Scientist: The target is an MGMT family protein from Propioniciclava: MPPEHADAIARVLLAVSVIPAGRVATYGDIGRVAGVGPRQVGAVLRDHDEREQGASVPWWRVLSASGTSPVLDAARPFWDAEGITVDASGRGCRLRAYRADPHQLAADYAAALTAGAAGPDGRGVTLS

The starting nanobody, numbered sequentially along the chain, is: EVQLVESGGGLVQAGGSLRLSCVASGISVSSAAMAWYRQPPGNERDWVATIMGRRTDYADSVKGRFTVSRDNAKNTLYLQMNSLEPEDTATYYCWDFEDDIWGQGTLVTVSS

The predicted pose of the binder on its target:
């Protein structure tokens, strides 16, 4: 895997891992924290759950900008456990009720980097 | 830069079939998480179907009648609609989950 892909993959997975239980973030929210576009966030998450190198991350907490999930049936058991209620559309949740604060998300990401969870030493991740 | 263009809508009699197309530019449909939505006259948009990789999912109201698919060579998402009912009358939109991009919609009218 190219070094840039490994760095971006690690940043996305870390950003997703710091979303609190019972909260959600959009692909754009994660992209802003991790310094990548929302499509790349989606690609990383699609490849992660079944990869031999992957660690479990809370992919069920990442939604579209309208609060919908492309894998809602798979996400539902985790949402039930975390108290995230499916909205009237039947395809997502109300973002106003569950969206993690972007400022707090960025701060938690930065704290996770200093704890050494982000991967290779010596390389800082730029928060935007 | 990212655009989705729906086509294939029209007037059809109940029990009939139509195939809608959504031509994408600026993204690859093979790697995108995409959906079809519809907006009945005077109502909100309703989810119809989702496709991501080989995974598909459908609203209960269309399950067994509608099939979502794609042609990666033409960068096009399809919605095959069979056994159409008057309740299927709506403007149909394709949509990209990650970029939050909508098409302009294509009108389907099902007459009894």
């Amino acid at each position: 895997m190219p070094p840039e892909h490994a760095d971006a993959i690690a940043r996305v997975l870390l950003a997703v891992s710091v979303i609190p239980a019972g909260r959600v973030a959009t692909y754009g929210d994660i992209g802003r924290v991790a310094g990548v576009g929302p499509r790349q966030v989606g690609a990383v998450l699609r490849d992660h759950d079944e990869r031999e190198q992957g660690a479990s991350v809370p992919w069920w907490r990442v939604l579209s900008a309208s609060g919908t999930s492309p894998v809602l049936d798979a996400a539902r058991p985790f949402w039930d456990a975390e108290g995230i209620t499916v909205d009237a559309s039947g395809r997502g949740c109300r973002l106003r009720a569950y969206r993690a604060d972007p400022h707090q998300l960025a701060a938690d990401y930065a704290a996770a980097l200093t704890a050494g969870a982000a991967g290779p030493d010596g390389r800082g991740v730029t928060l935007s | 830069e990212v655009q989705l263009v729906e086509s294939g809508g029209g007037l059809v009699q109940a029990g009939g079939s139509l195939r809608l197309s959504c031509v994408a530019s600026g993204i690859s449909v093979s790697s995108a998480a995409m959906a079809w939505y519809r907006q009945p006259p005077g109502n909100e948009r309703d989810w119809v179907a989702t496709i991501m990789g080989r995974r598909t999912d459908y609203a209960d109201s269309v399950k067994g009648r509608f099939t979502v698919s794609r042609d990666n060579a033409k960068n096009t998402l399809y919605l095959q609609m069979n056994s159409l009912e008057p309740e299927d009358t709506a403007t149909y939109y394709c949509w990209d989950f990650e970029d939050d991009i909508w098409g302009q919609g294509t009108l389907v009218t099902v007459s009894s």

Colleague: All structures and binding effects here are computed predictions, not experimental findings.

Scientist: The binder's Glu98, in CDR3, lies against the target's Tyr27, Pro38, Arg39 and Gly42 and forms a salt bridge with Arg46. Would E98Q likely compromise the binder's hold?

Colleague: Yes, the predicted hold weakens, and no reliable pose emerges. Glutamine keeps the shape but drops the charge, so it probably gives up the salt bridge with nothing in return.

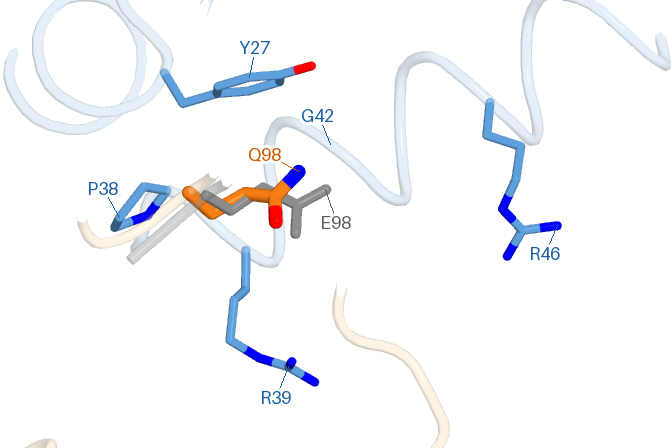
E98Q near the target's Tyr27, Arg39 and Arg46, with the old side chain gray, the new one orange and target residues blue. In every panel, a dashed line is a polar contact in that particular model; the text follows the consensus of the predictions, so the two can differ.

Scientist: Ser31, in CDR1, makes a backbone hydrogen bond to the target's Arg46. Does the S31D variant gain or lose affinity compared with the running best?

Colleague: Neither; predicted affinity is about the same, so Ser31 stays. Aspartate keeps that bond, which plausibly depends little on the side chain, and adds no salt bridge.

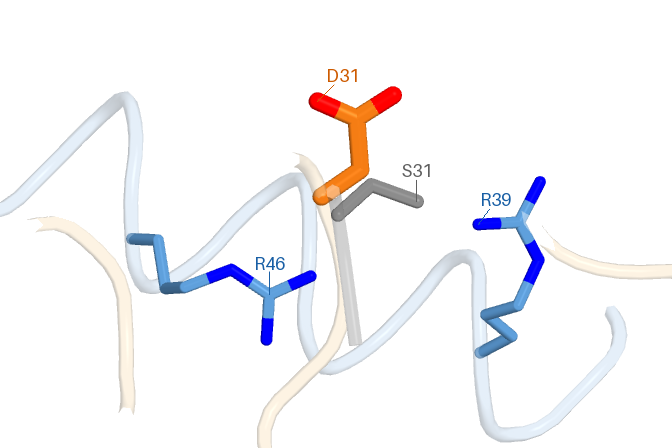
S31D beside the target's Arg39 and Arg46.

Scientist: Thr50, in CDR2, rests on the target's Pro70. What's the likely effect of T50H?

Colleague: Likely a loss in binding. The variant can't be placed with confidence, but histidine's ring may be too bulky for the space beside that proline.

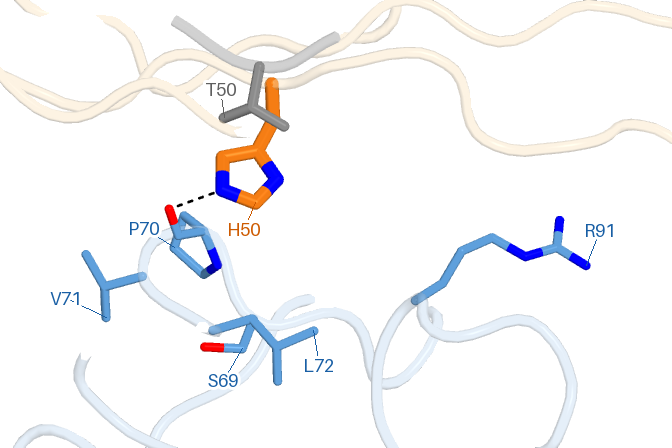
T50H with the target's Ser69, Pro70 and Val71.

Scientist: Ala33, in CDR1, also touches the target's Pro70. Does A33W reduce affinity?

Colleague: Yes, predicted affinity falls sharply, and the binding mode becomes uncertain. Where a methyl group already reaches the target, an indole probably has no room.

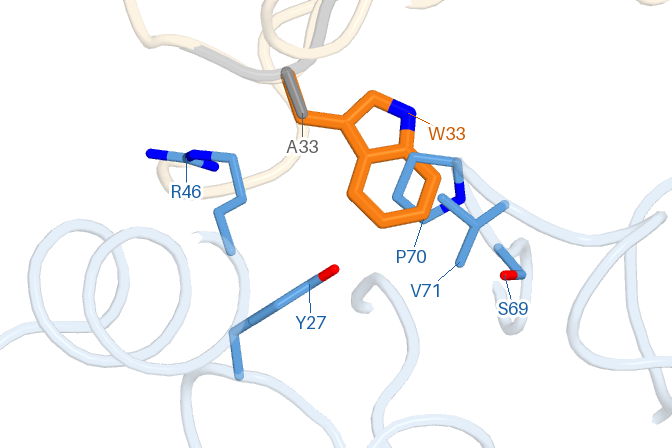
A33W laid onto the earlier design's pose, near the target's Arg46, Pro70 and Val71.

Scientist: Arg55, in CDR2, leans on the target's Val71. Would R55E likely loosen the binder's grip?

Colleague: Yes, it likely would, and no dependable pose is found. Glutamate offers less surface to the valine, and it may add unwelcome negative charge where the binder's Asp57 already sits near the target's Asp73.

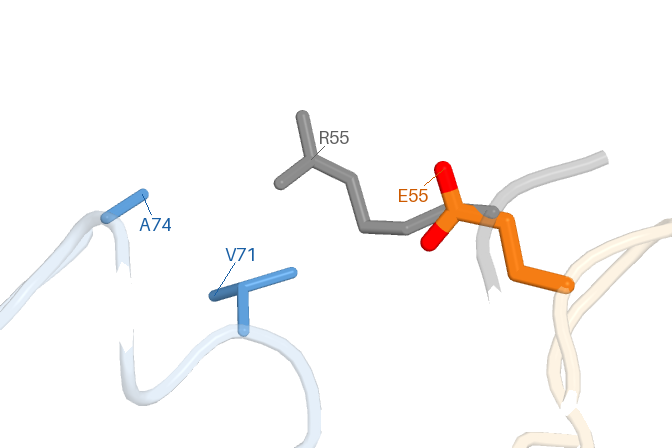
R55E next to the target's Val71 and Ala74.

Scientist: Back to Glu98, which contacts the target's Tyr27, Pro38, Arg39 and Gly42 and pairs with Arg46. Does the E98W variant gain or lose affinity?

Colleague: It is predicted to lose a great deal, with no convincing pose. The salt bridge is no longer possible, and the double ring may be too large for this site.

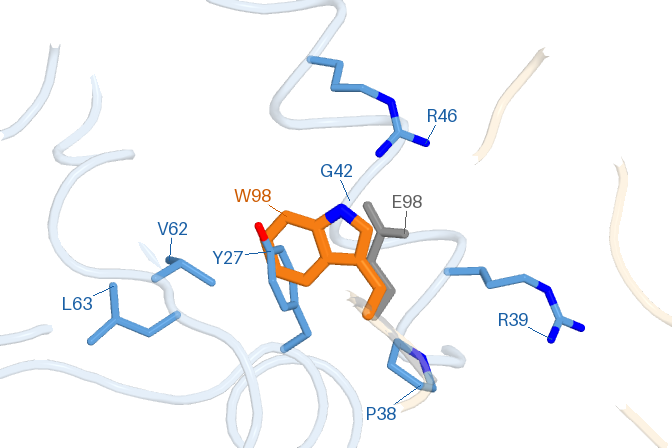
E98W laid onto the earlier design's pose, among the target's Tyr27, Arg39, Gly42 and Arg46.

Scientist: Phe97, in CDR3, covers the target's loop residues Thr68, Ser69 and Pro70. What should we expect from F97Y?

Colleague: Likely a large gain in binding, making this the running best. Tyr97 keeps those contacts and also reaches the target's Ser64. The ring probably preserves the packing while its hydroxyl suits a loop rich in serine and threonine, though no specific hydrogen bond is identified.

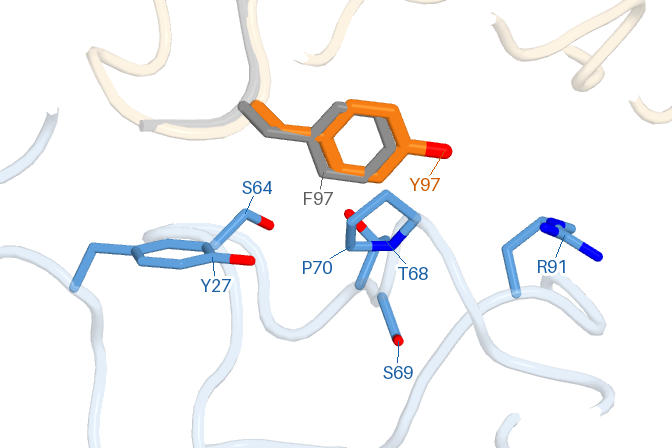
F97Y against the target's Ser64, Thr68, Ser69 and Pro70.

Scientist: Tyr97 now spans the target's Ser64, Thr68, Ser69 and Pro70. Does Y97V reduce affinity?

Colleague: Yes, it seems to drop steeply in the prediction, leaving the pose unresolved. Valine is probably too short to cover that stretch of loop.

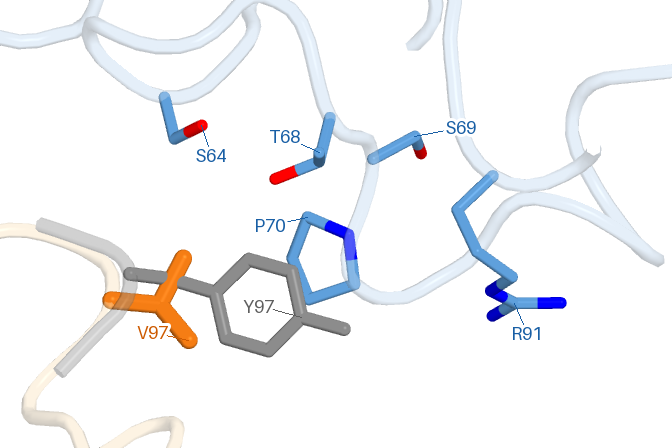
Y97V near the target's Ser64, Thr68, Ser69 and Pro70.

Scientist: Would Y97L, replacing the same tyrosine on that loop, likely compromise the hold?

Colleague: Yes, the modelled hold is much weaker, again without a trustworthy pose. Leucine is longer than valine and still hydrophobic, so the loop seems to favor a flat aromatic face over nonpolar bulk alone.

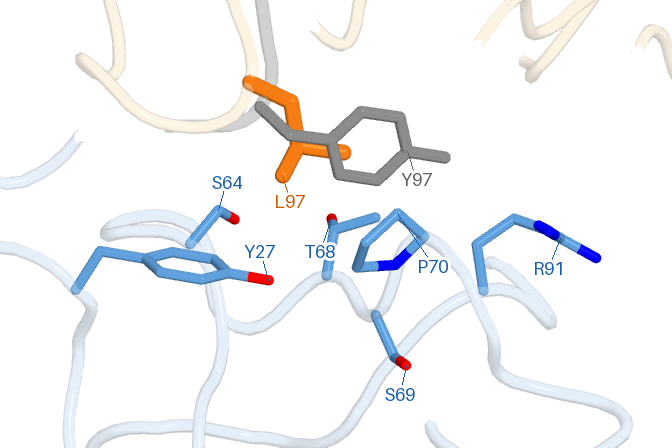
Y97L with the target's Tyr27, Ser64, Thr68 and Pro70.

Scientist: With Tyr97 in place, Glu98 touches the target's Tyr27, Arg39 and Gly42 and still pairs with Arg46. How does the E98L variant compare with the running best?

Colleague: It loses much of its predicted affinity, and its placement is unclear. Leucine gives up the charge pair, and its branched tip presumably packs too poorly to compensate.

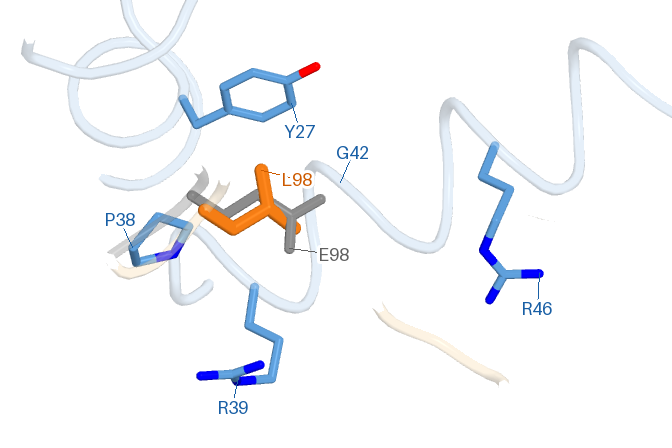
E98L among the target's Tyr27, Arg39, Gly42 and Arg46.

Scientist: What's the likely effect of E98R, replacing that glutamate between the target's Arg39 and Arg46?

Colleague: Likely a large loss in binding. There is no firm pose to inspect, but a positive charge next to two target arginines would be expected to meet repulsion.

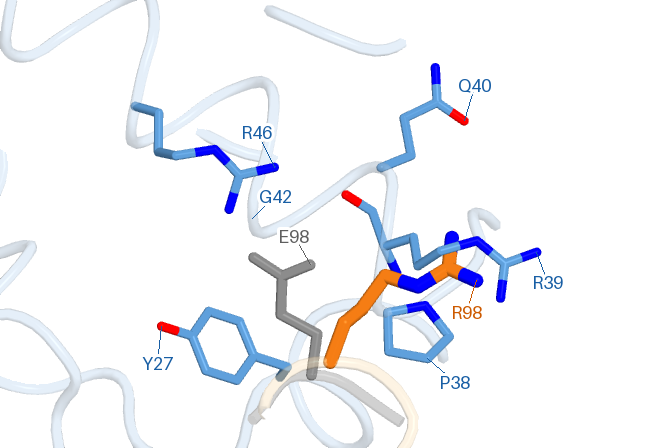
E98R laid onto the earlier design's pose, near the target's Tyr27, Arg39 and Arg46.

Scientist: Next along CDR3, Asp99 forms a salt bridge with the target's Arg39. Does D99P lower affinity?

Colleague: Yes, computed affinity decreases greatly, and no clear binding mode remains. Proline cannot pair with arginine, and its constrained backbone may also distort CDR3.

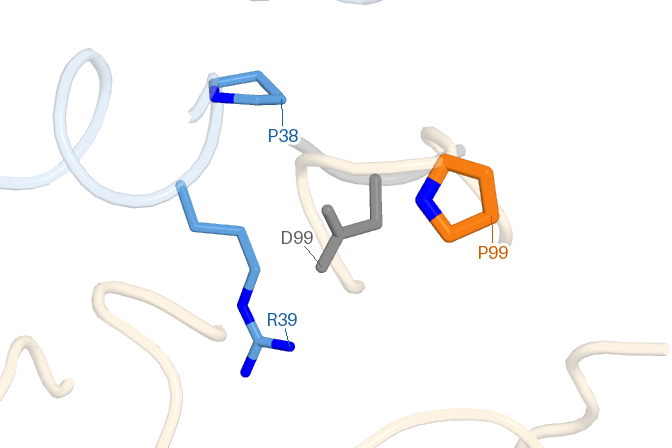
D99P beside the target's Pro38 and Arg39.

Scientist: Would E98F likely compromise the hold, given Glu98's contacts with the target's Tyr27, Arg39 and Gly42 and its salt bridge to Arg46?

Colleague: Unlikely; the hold would probably tighten, and this becomes the running best. Phe98 sits against the target's Tyr27 and Gly42, although the salt bridge and the Arg39 contact go, and the binder's Met52 leaves the target's Val71. Glycine has no side chain, so a single flat ring may settle over it and against the tyrosine well enough to outweigh the lost charge pair.

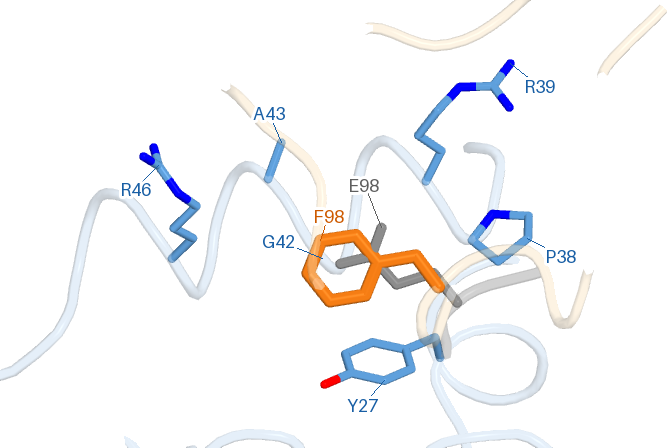
E98F with the target's Tyr27, Arg39, Gly42 and Arg46.

Scientist: Phe98 now lies on the target's Tyr27 and Gly42. Does the F98I variant gain or lose affinity?

Colleague: It loses heavily in the prediction. Ile98 touches the target's Tyr27, Pro38 and Arg39 but misses Gly42, while the binder's Tyr97 regains a contact with the target's Ser64. Those new contacts apparently can't replace the fit of the ring.

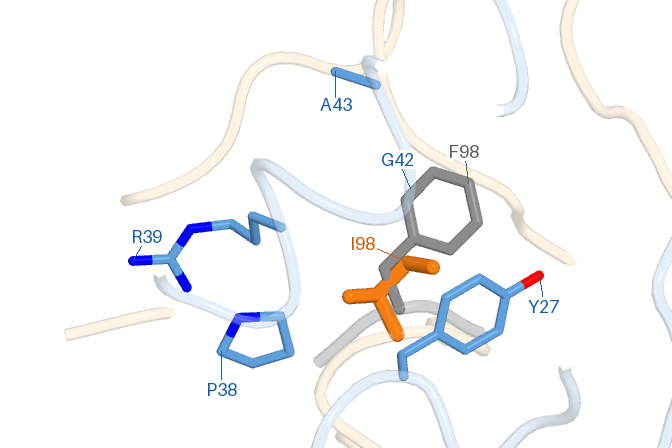
F98I near the target's Tyr27, Pro38, Arg39 and Gly42.

Scientist: In the running best, Tyr97 rests on the target's Thr68, Ser69 and Pro70. What is Y97P likely to do?

Colleague: A major loss in binding is likely, with no well-defined pose. Proline removes the aromatic face and restricts the backbone, and either could matter.

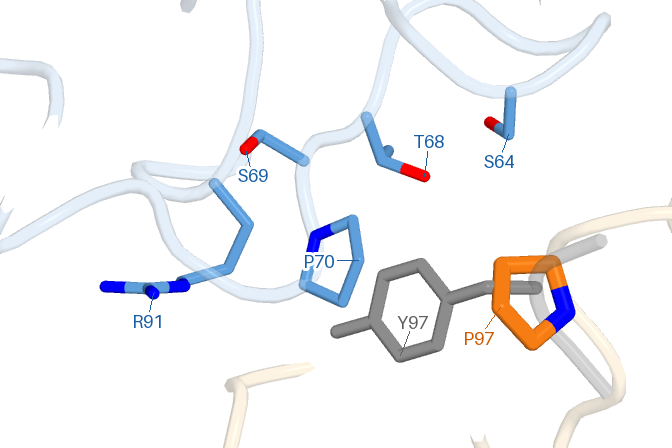
Y97P by the target's Thr68, Ser69 and Pro70.

Scientist: Asp99 both packs against the target's Arg39 and forms a salt bridge with it. Does D99E reduce affinity?

Colleague: No, predicted affinity increases, and the mutation joins the running best. Glu99 keeps both interactions, and the binder's Phe98 now touches that arginine too. The extra methylene may let the charges pair in a geometry that also suits the neighboring ring.

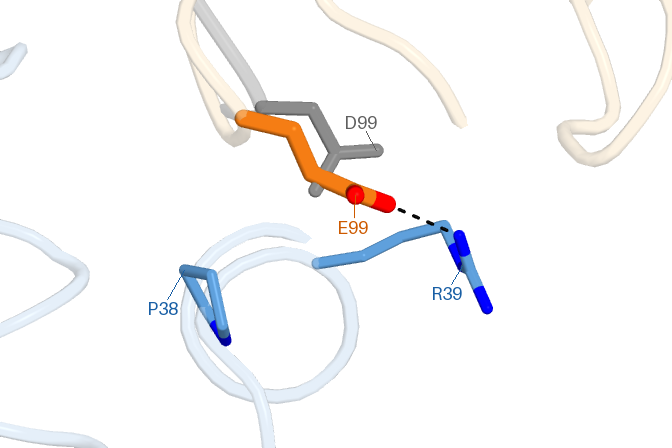
D99E next to the target's Pro38 and Arg39.

Scientist: Phe98 now meets the target's Tyr27, Arg39 and Gly42. Would F98V likely weaken the hold?

Colleague: Yes, likely by a wide margin, and the pose becomes unreliable. Valine is smaller than leucine or isoleucine and, like them, probably cannot reproduce the flat contact that phenylalanine makes.

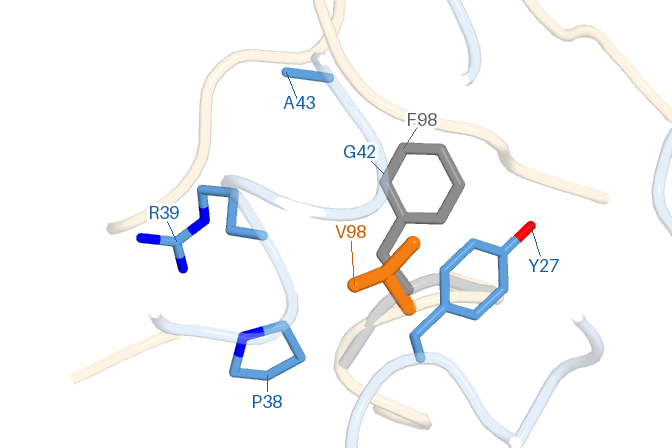
F98V among the target's Tyr27, Arg39 and Gly42.

Scientist: Glu99 lies along the target's Arg39 and pairs with its charge. Does the E99Y variant gain or lose affinity against the running best?

Colleague: The prediction is a large loss. Tyr99 contacts the target's Pro38 and Arg39 but forms no salt bridge, and the binder's Asp57 also loses its bridge to the target's Arg91. Packing alone seems a poor substitute for negative charge at this position.

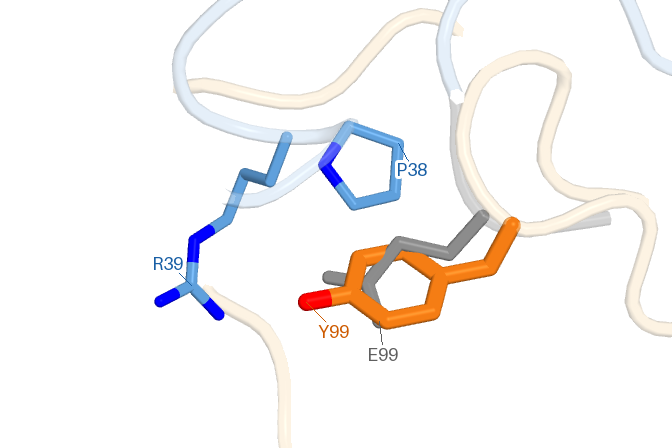
E99Y with the target's Pro38 and Arg39.

Scientist: Arg55 still touches the target's Val71. What's the likely effect of R55Y?

Colleague: Likely no real change, so Arg55 stays. Tyr55 makes the same contact, suggesting that a large side chain against the valine is enough and positive charge is optional.

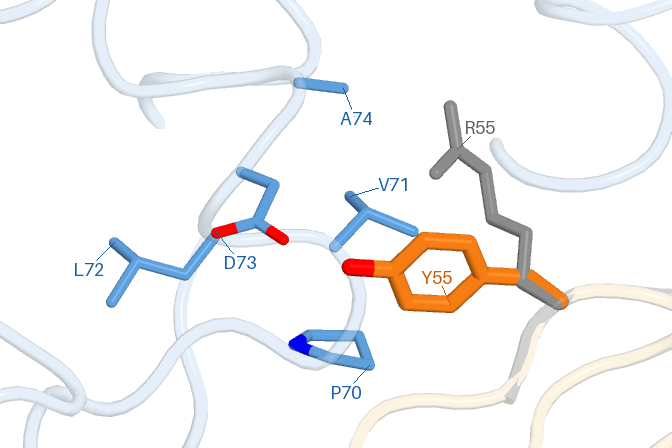
R55Y beside the target's Pro70, Val71 and Asp73.

Scientist: Which design comes out best overall?

Colleague: The one carrying F97Y, E98F and D99E, all in CDR3. It has a confidently modelled interface and is predicted to bind far better than the start: EVQLVESGGGLVQAGGSLRLSCVASGISVSSAAMAWYRQPPGNERDWVATIMGRRTDYADSVKGRFTVSRDNAKNTLYLQMNSLEPEDTATYYCWDYFEDIWGQGTLVTVSS

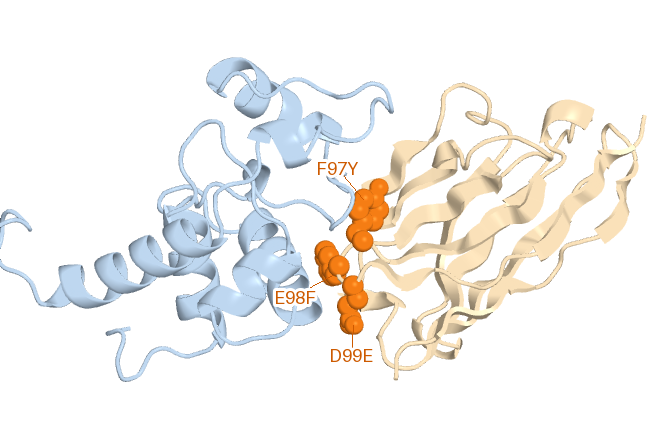
The final complex, with the target pale blue, the binder pale orange and the side chains that differ from the start as orange spheres.

Scientist: So what does this target want from a binder?

Colleague: The predictions favor two aromatic residues followed by an acid in CDR3. Position 97 does best with tyrosine, covering the target's Thr68, Ser69 and Pro70. Position 98 prefers phenylalanine, against the target's Tyr27, Arg39 and Gly42, with glutamate a weaker alternative that pairs with Arg46. Position 99 favors a negative charge for the target's Arg39, and glutamate does better than aspartate.

Around that core, they favor keeping the small Ala33 and Thr50 against the target's Pro70, and arginine or tyrosine at 55 against its Val71. Position 31 accepts serine or aspartate. The binder's Gly26, Ile27, Trp47, Met52, Asp57, Trp95 and Asp100 also make contacts, but no variant tests them.

The changes to avoid, by these predictions, are bulky rings at 33 or 50, glutamate at 55, branched aliphatic side chains at 97 or 98, glutamine, tryptophan or arginine at 98, proline at 97 or 99, and giving up the acid at 99.